The target was a stress-response A/B barrel domain-containing protein from Clonostachys, possibly a single domain of it: MAANQHVYHIILIKTKPSTTSIQIDEWAAVAKSNVGKIPGLLSSRIGTPQAPLSTARTKGYEVGVVMIFESAQALADFGKNPIHELSAKLSKEFAEDRLAFDFFDMPLSC

The starting design was an 88-residue minibinder: SKYAKEDLDLIWDIRGVLVLVLREVYKPSDEEKKERFEKVYAMTPEEKYNFMLSFIAENEKETFELLKIFYGKETVERVRELVEEFKQ

Predicted starting complex, target first:
């Protein structure tokens, strides 16, 4: 059983060579809509690498999302949320690949 | 004073719906999209509010169908009230 039960939901998007900043901006506007009213969502951050952050190790994944949910159930419910469905649809216009990685904070010795 | 902060914030918070309406109804070119983003980002909060309400008023059916998908009844009704006030 995960000690804190919060779920860290990470999405990395590998962008197509043709991706424009307009496509990313449109997606971000939708992805950020009503974030504060998503049940069980504690935090949401969305961005791209900007100077001085390096892209040398990104392997082409140039858009990042970090969301924290209060529980695994809250994450599961978000997967069915229309905001997620439509933002995912918009990302397909510029995404070559989408990596999803979910984890509970690893209990470390105190 | 004329604009409540919570109403300005509400209308800005639903901007994703307006992006979807713009794409579905107007199907703008990339150049038109860029011009619109630059214009809107240069606006004051009050200018954004009036611009967005004007856009909703011109596209009520499409906007409210999408709003009902993304938002609860209280939010949808508040937006409807603000649009009706704007039209007067």

The site was mostly helical. Target I22, V30, I83, L86 and L90 offered hydrophobic surface, bordered by acidic D25, E26 and E93 and by loop residues S33 and N34. The binder approached with helices 1, 2 and 4. All structures and outcomes here came from computation, and none was measured.

The first mutant combined V17G, L20F and F70N. V17 had grazed target S33, L20 had rested on target V30 and L90, and F70 on target I83 and L86. Binding was predicted to weaken greatly, and no reliable pose emerged. The three effects could not be separated, so the starting design remained the current lead.

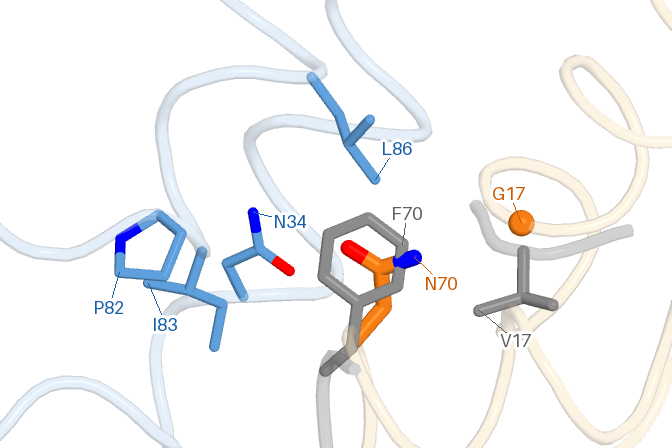
F70N and V17G near target N34, P82, I83 and L86, with old side chains gray, new ones orange and target residues blue. Dashes in these pictures mark polar contacts in a single prediction; a bond that most other predictions lack is treated as absent in the text.

K68E reversed the charge of a helix 4 residue with no stable target contact. It was predicted to weaken binding and left the pose uncertain. The contacts offered no explanation.

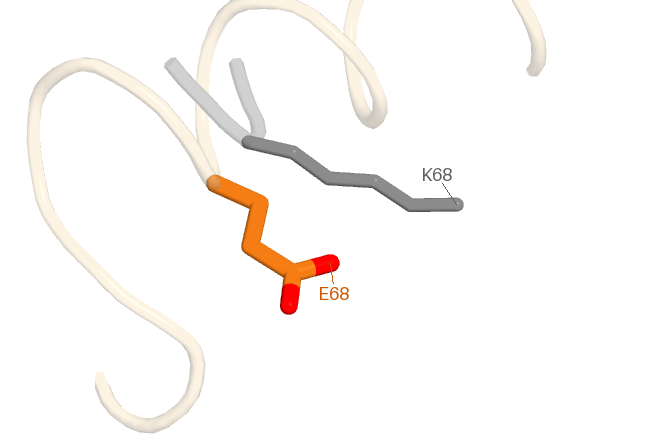
K68E, with no target residue close enough to draw.

Next came F70N alone, replacing the ring that lay against target I83 and L86. Predicted binding weakened, with no dependable pose. A small polar amide was probably poor cover for two hydrophobic side chains.

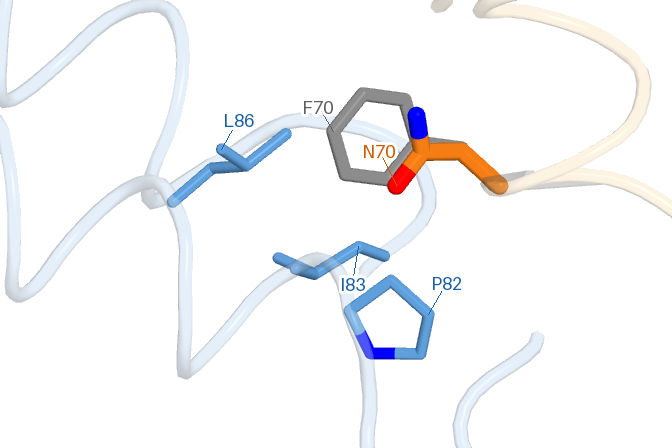
F70N, overlaid on the earlier pose, with target P82, I83 and L86.

G16I, L20I and F70I were tried together. G16 had made a backbone hydrogen bond to target S33, while L20 and F70 covered the hydrophobic patch. The mutant was predicted to bind far more weakly and could not be placed reliably. Isoleucine branches close to the backbone, so it may have crowded any of these sites despite being hydrophobic.

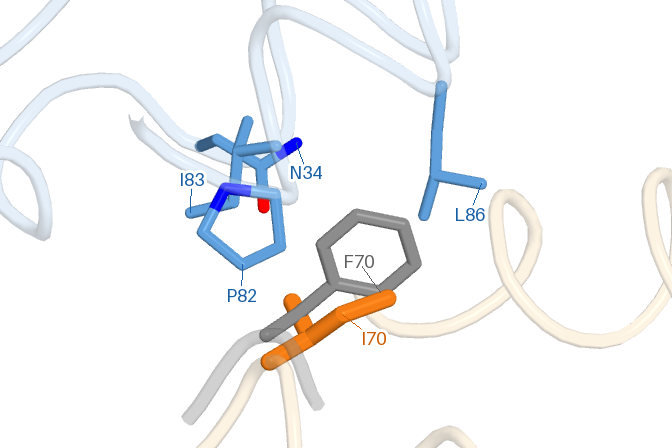
F70I with target N34, P82, I83 and L86.

Another mutant joined D13E, F70N and Y71F. D13 and Y71 had only brushed target S33, whereas F70 sat on target I83 and L86. The prediction was weaker binding and an unresolved pose. F70N had done likewise alone, so its companions brought no evident rescue.

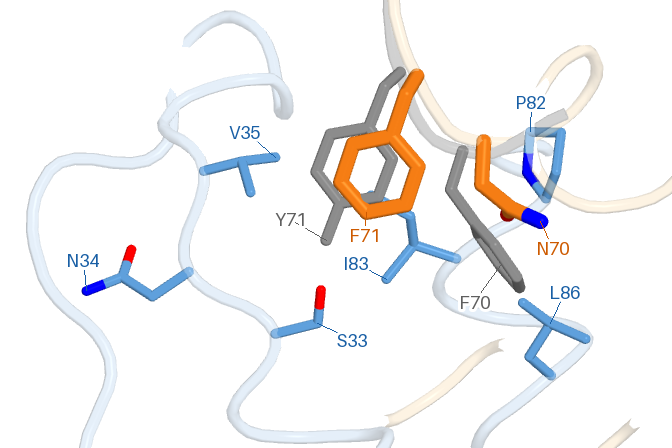
F70N and Y71F with target S33, N34, V35, P82, I83 and L86.

L20R put a charge where leucine had touched target V30 and L90. It was predicted to weaken binding sharply. No trustworthy pose remained, plausibly because burying arginine among hydrophobic residues strips away its water without supplying a partner.

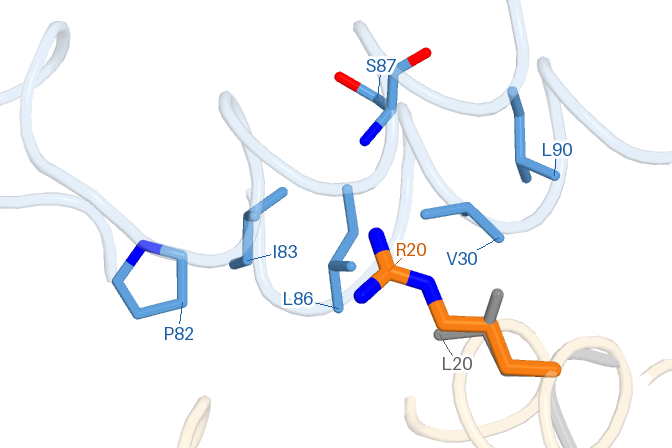
L20R, overlaid on the earlier pose, with target V30, I83, L86 and L90.

L20F offered the same target pair, V30 and L90, an aromatic ring. This was predicted to strengthen binding, and the mutant became the current lead. F20 kept both contacts and added target L86, suggesting that the larger side chain covered more of the patch.

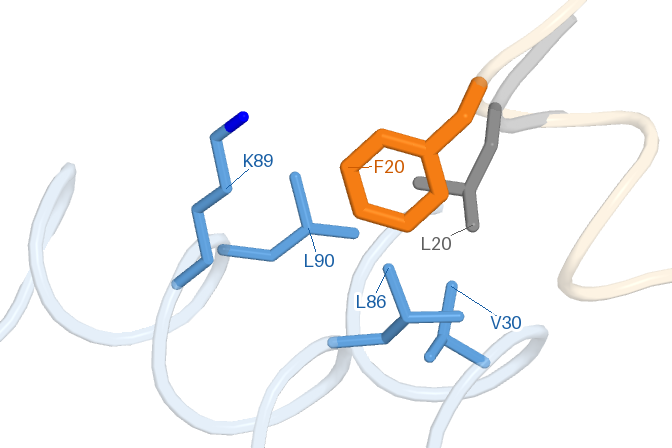
L20F with target V30, L86, K89 and L90.

On that background, M52R changed a helix 3 residue that had no lasting contact with the target. Predicted binding weakened greatly, and the pose became uncertain. Any effect was presumably indirect.

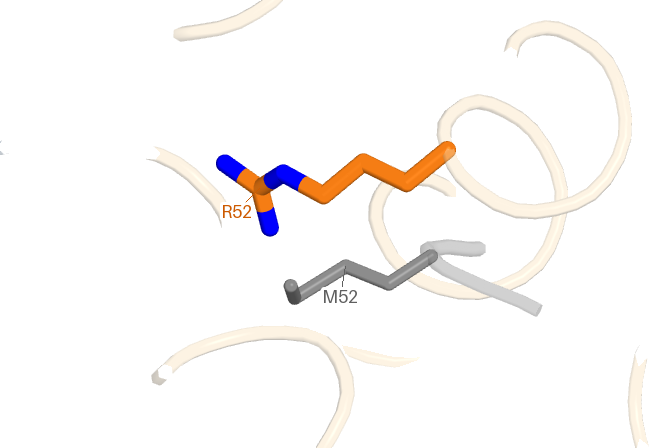
M52R, with no target residue within drawing range.

R15W, F20Y and F70Y followed as a set. R15 had leaned on target K32, F20 on target V30, L86 and L90, and F70 now on target P82 and L86. Much weaker binding was predicted, without a credible pose. Two new hydroxyls facing hydrophobic surface may have been costly, though the bulky tryptophan could also have contributed.

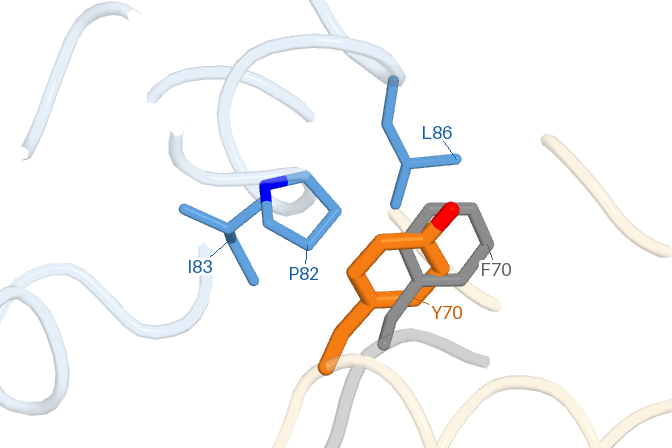
F70Y with target P82, I83 and L86.

G16P altered the glycine whose backbone hydrogen-bonded to target S33. The substitution was predicted to weaken binding severely, and no pose could be trusted. Proline lacks a backbone NH and bends helices, so it likely disturbed helix 1 where it met the target.

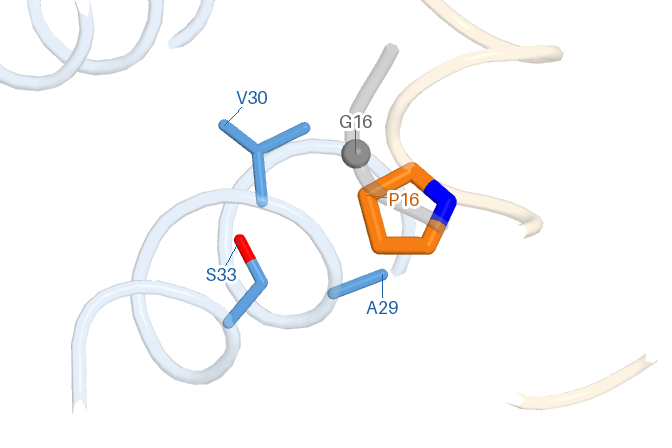
G16P with target A29, V30 and S33.

The next mutant carried F20L, S54G and F70M. F20 had covered target V30, L86 and L90, S54 had made no steady contact, and F70 had touched target P82 and L86. Binding was predicted to strengthen greatly, and all three were carried into the current lead.

The pose shifted. L20 lay on target V30 and L86, G54 stayed out of contact, and M70 touched target V30, S33 and L86 while forming a backbone-to-backbone hydrogen bond with target N34. Binder R15 gained a salt bridge to target D25 and contact with A29. Binder V19 traded target V30 for L90, and binder K33 let go of target E26. Flexible methionine may have allowed a better fit, but no mutant isolated its share.

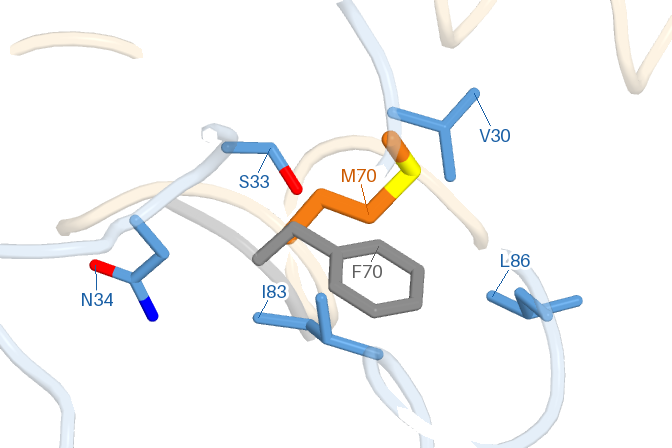
F70M, with the old binder overlaid on the new pose, beside target V30, S33, N34, I83 and L86.

M70Y then replaced the methionine spanning target V30, S33, N34 and L86. A large weakening of binding was predicted. In a shifted pose, Y70 touched only target L86, and binder R15, V19 and K33 lost their contacts with target A29, L90 and E93, respectively. A rigid ring with a polar tip apparently could not settle where methionine had.

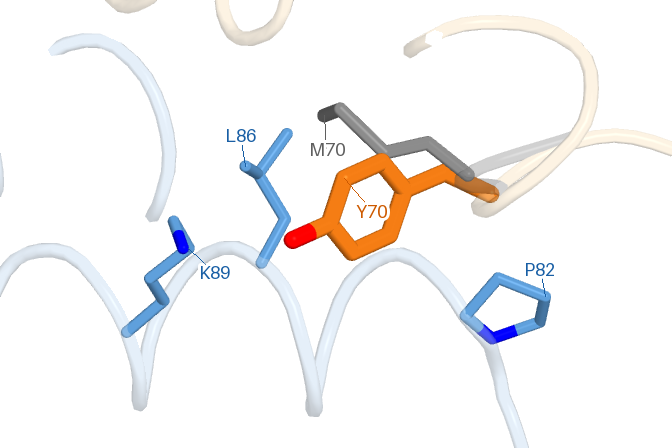
M70Y, with the old binder overlaid on the new pose, beside target P82, L86 and K89.

R15M, R23M and Y41D were made together. R15 had paired with target D25 and touched A29, while R23 had bridged target E26 and E93 and lain on L90. Y41 had covered target I22, D25 and E26, hydrogen-bonding to D25. Predicted binding became far weaker, with no reliable pose. Removing two positive charges and adding a negative one probably suited this acidic edge poorly, though individual costs were unknown.

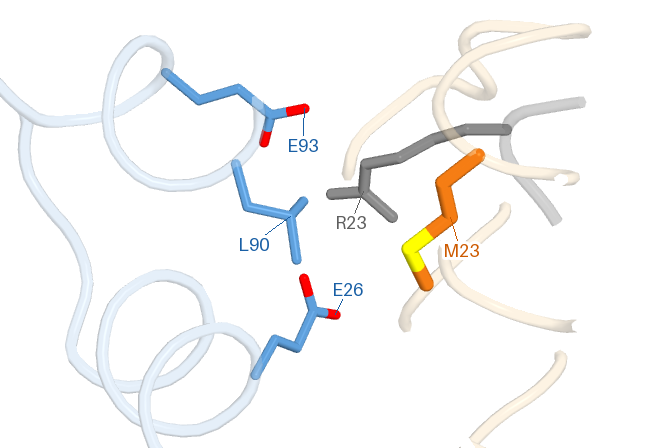
R23M with target E26, L90 and E93.

In the mutant with L20I, K33N and I69Q, the old residues had touched target V30 and L86, salt-bridged target E93, and rested on target P82, respectively. The combination was predicted to weaken binding greatly. I20 kept both contacts, binder N33 hydrogen-bonded to target E26, and Q69 merely skimmed target N34 and K37. Binder V19 regained target V30, but M70 lost it, along with its bond to target N34. The forfeited salt bridge and looser helix 4 contacts were both plausible causes.

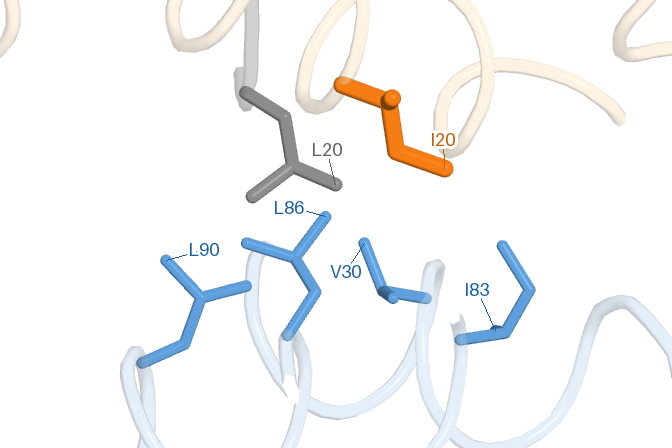
L20I with target V30, I83, L86 and L90.

M52R was tried again, now alongside L20, G54 and M70, with M52 still lacking a steady target contact. This time it was predicted to strengthen binding, and it joined the current lead. R52 made no steady contact either, but the pose moved. Binder D13 gained a hydrogen bond to the backbone of target N34, V19 moved from target L90 to V30, and binder K33 from target E93 to E26. R15 lost its salt bridge to target D25. The contacts did not explain why the same substitution had opposite effects on two backgrounds.

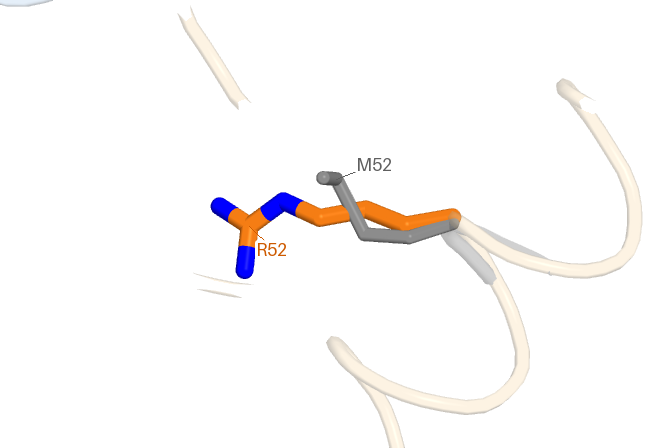
M52R, with the old binder overlaid on the new pose and no target residue near enough to draw.

F37V shrank a helix 2 side chain that lay on target I22 and D25. Predicted binding was essentially unchanged, and the substitution was not kept. V37 retained only target I22, suggesting that the ring's contact with D25 added little.

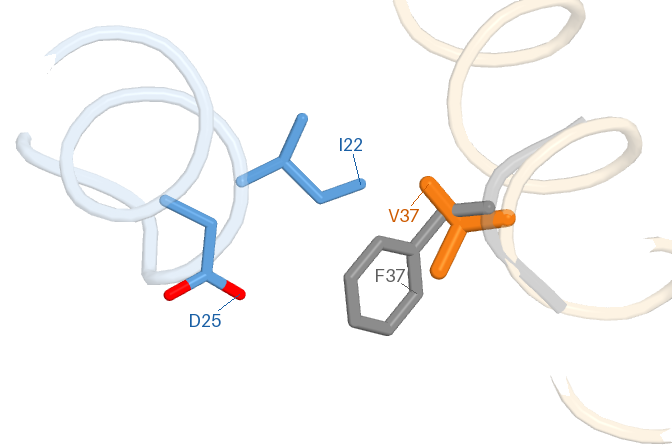
F37V with target I22 and D25.

The best design carried M52R, S54G and F70M, had a confidently modelled interface, and was predicted to bind far more strongly than the start: SKYAKEDLDLIWDIRGVLVLVLREVYKPSDEEKKERFEKVYAMTPEEKYNFRLGFIAENEKETFELLKIMYGKETVERVRELVEEFKQ

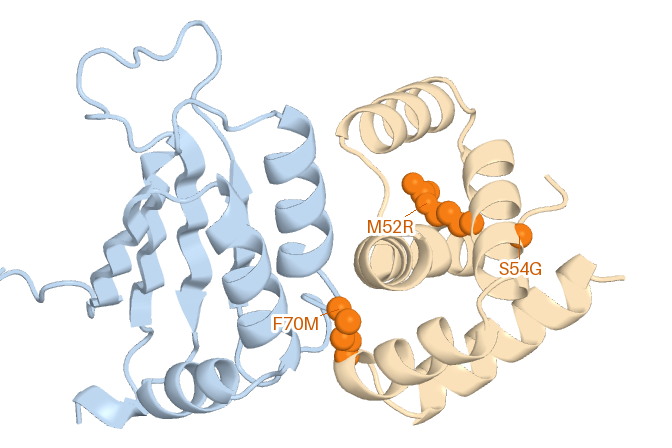
The final complex, with the target pale blue, the binder pale orange and side chains differing from the start as orange spheres.

The predictions favored hydrophobic cover for target V30, I83 and L86, supplied by leucine or phenylalanine at binder position 20 and, in the best combination, methionine at 70. Binder V19 and I69 extended that cover over target V30 and P82, and valine sufficed at binder position 37 against target I22. The best model also met target E26 and E93 with positive charge from binder R23 and K33, and hydrogen-bonded the backbone of target N34 through binder D13 and Y71. The predictions disfavored arginine at binder position 20, asparagine or tyrosine at 70, proline at 16, glutamate at 68, and combinations that stripped positive charge from beside the target's acids. Positions outside the interface, such as binder 52, needed judging afresh on each background.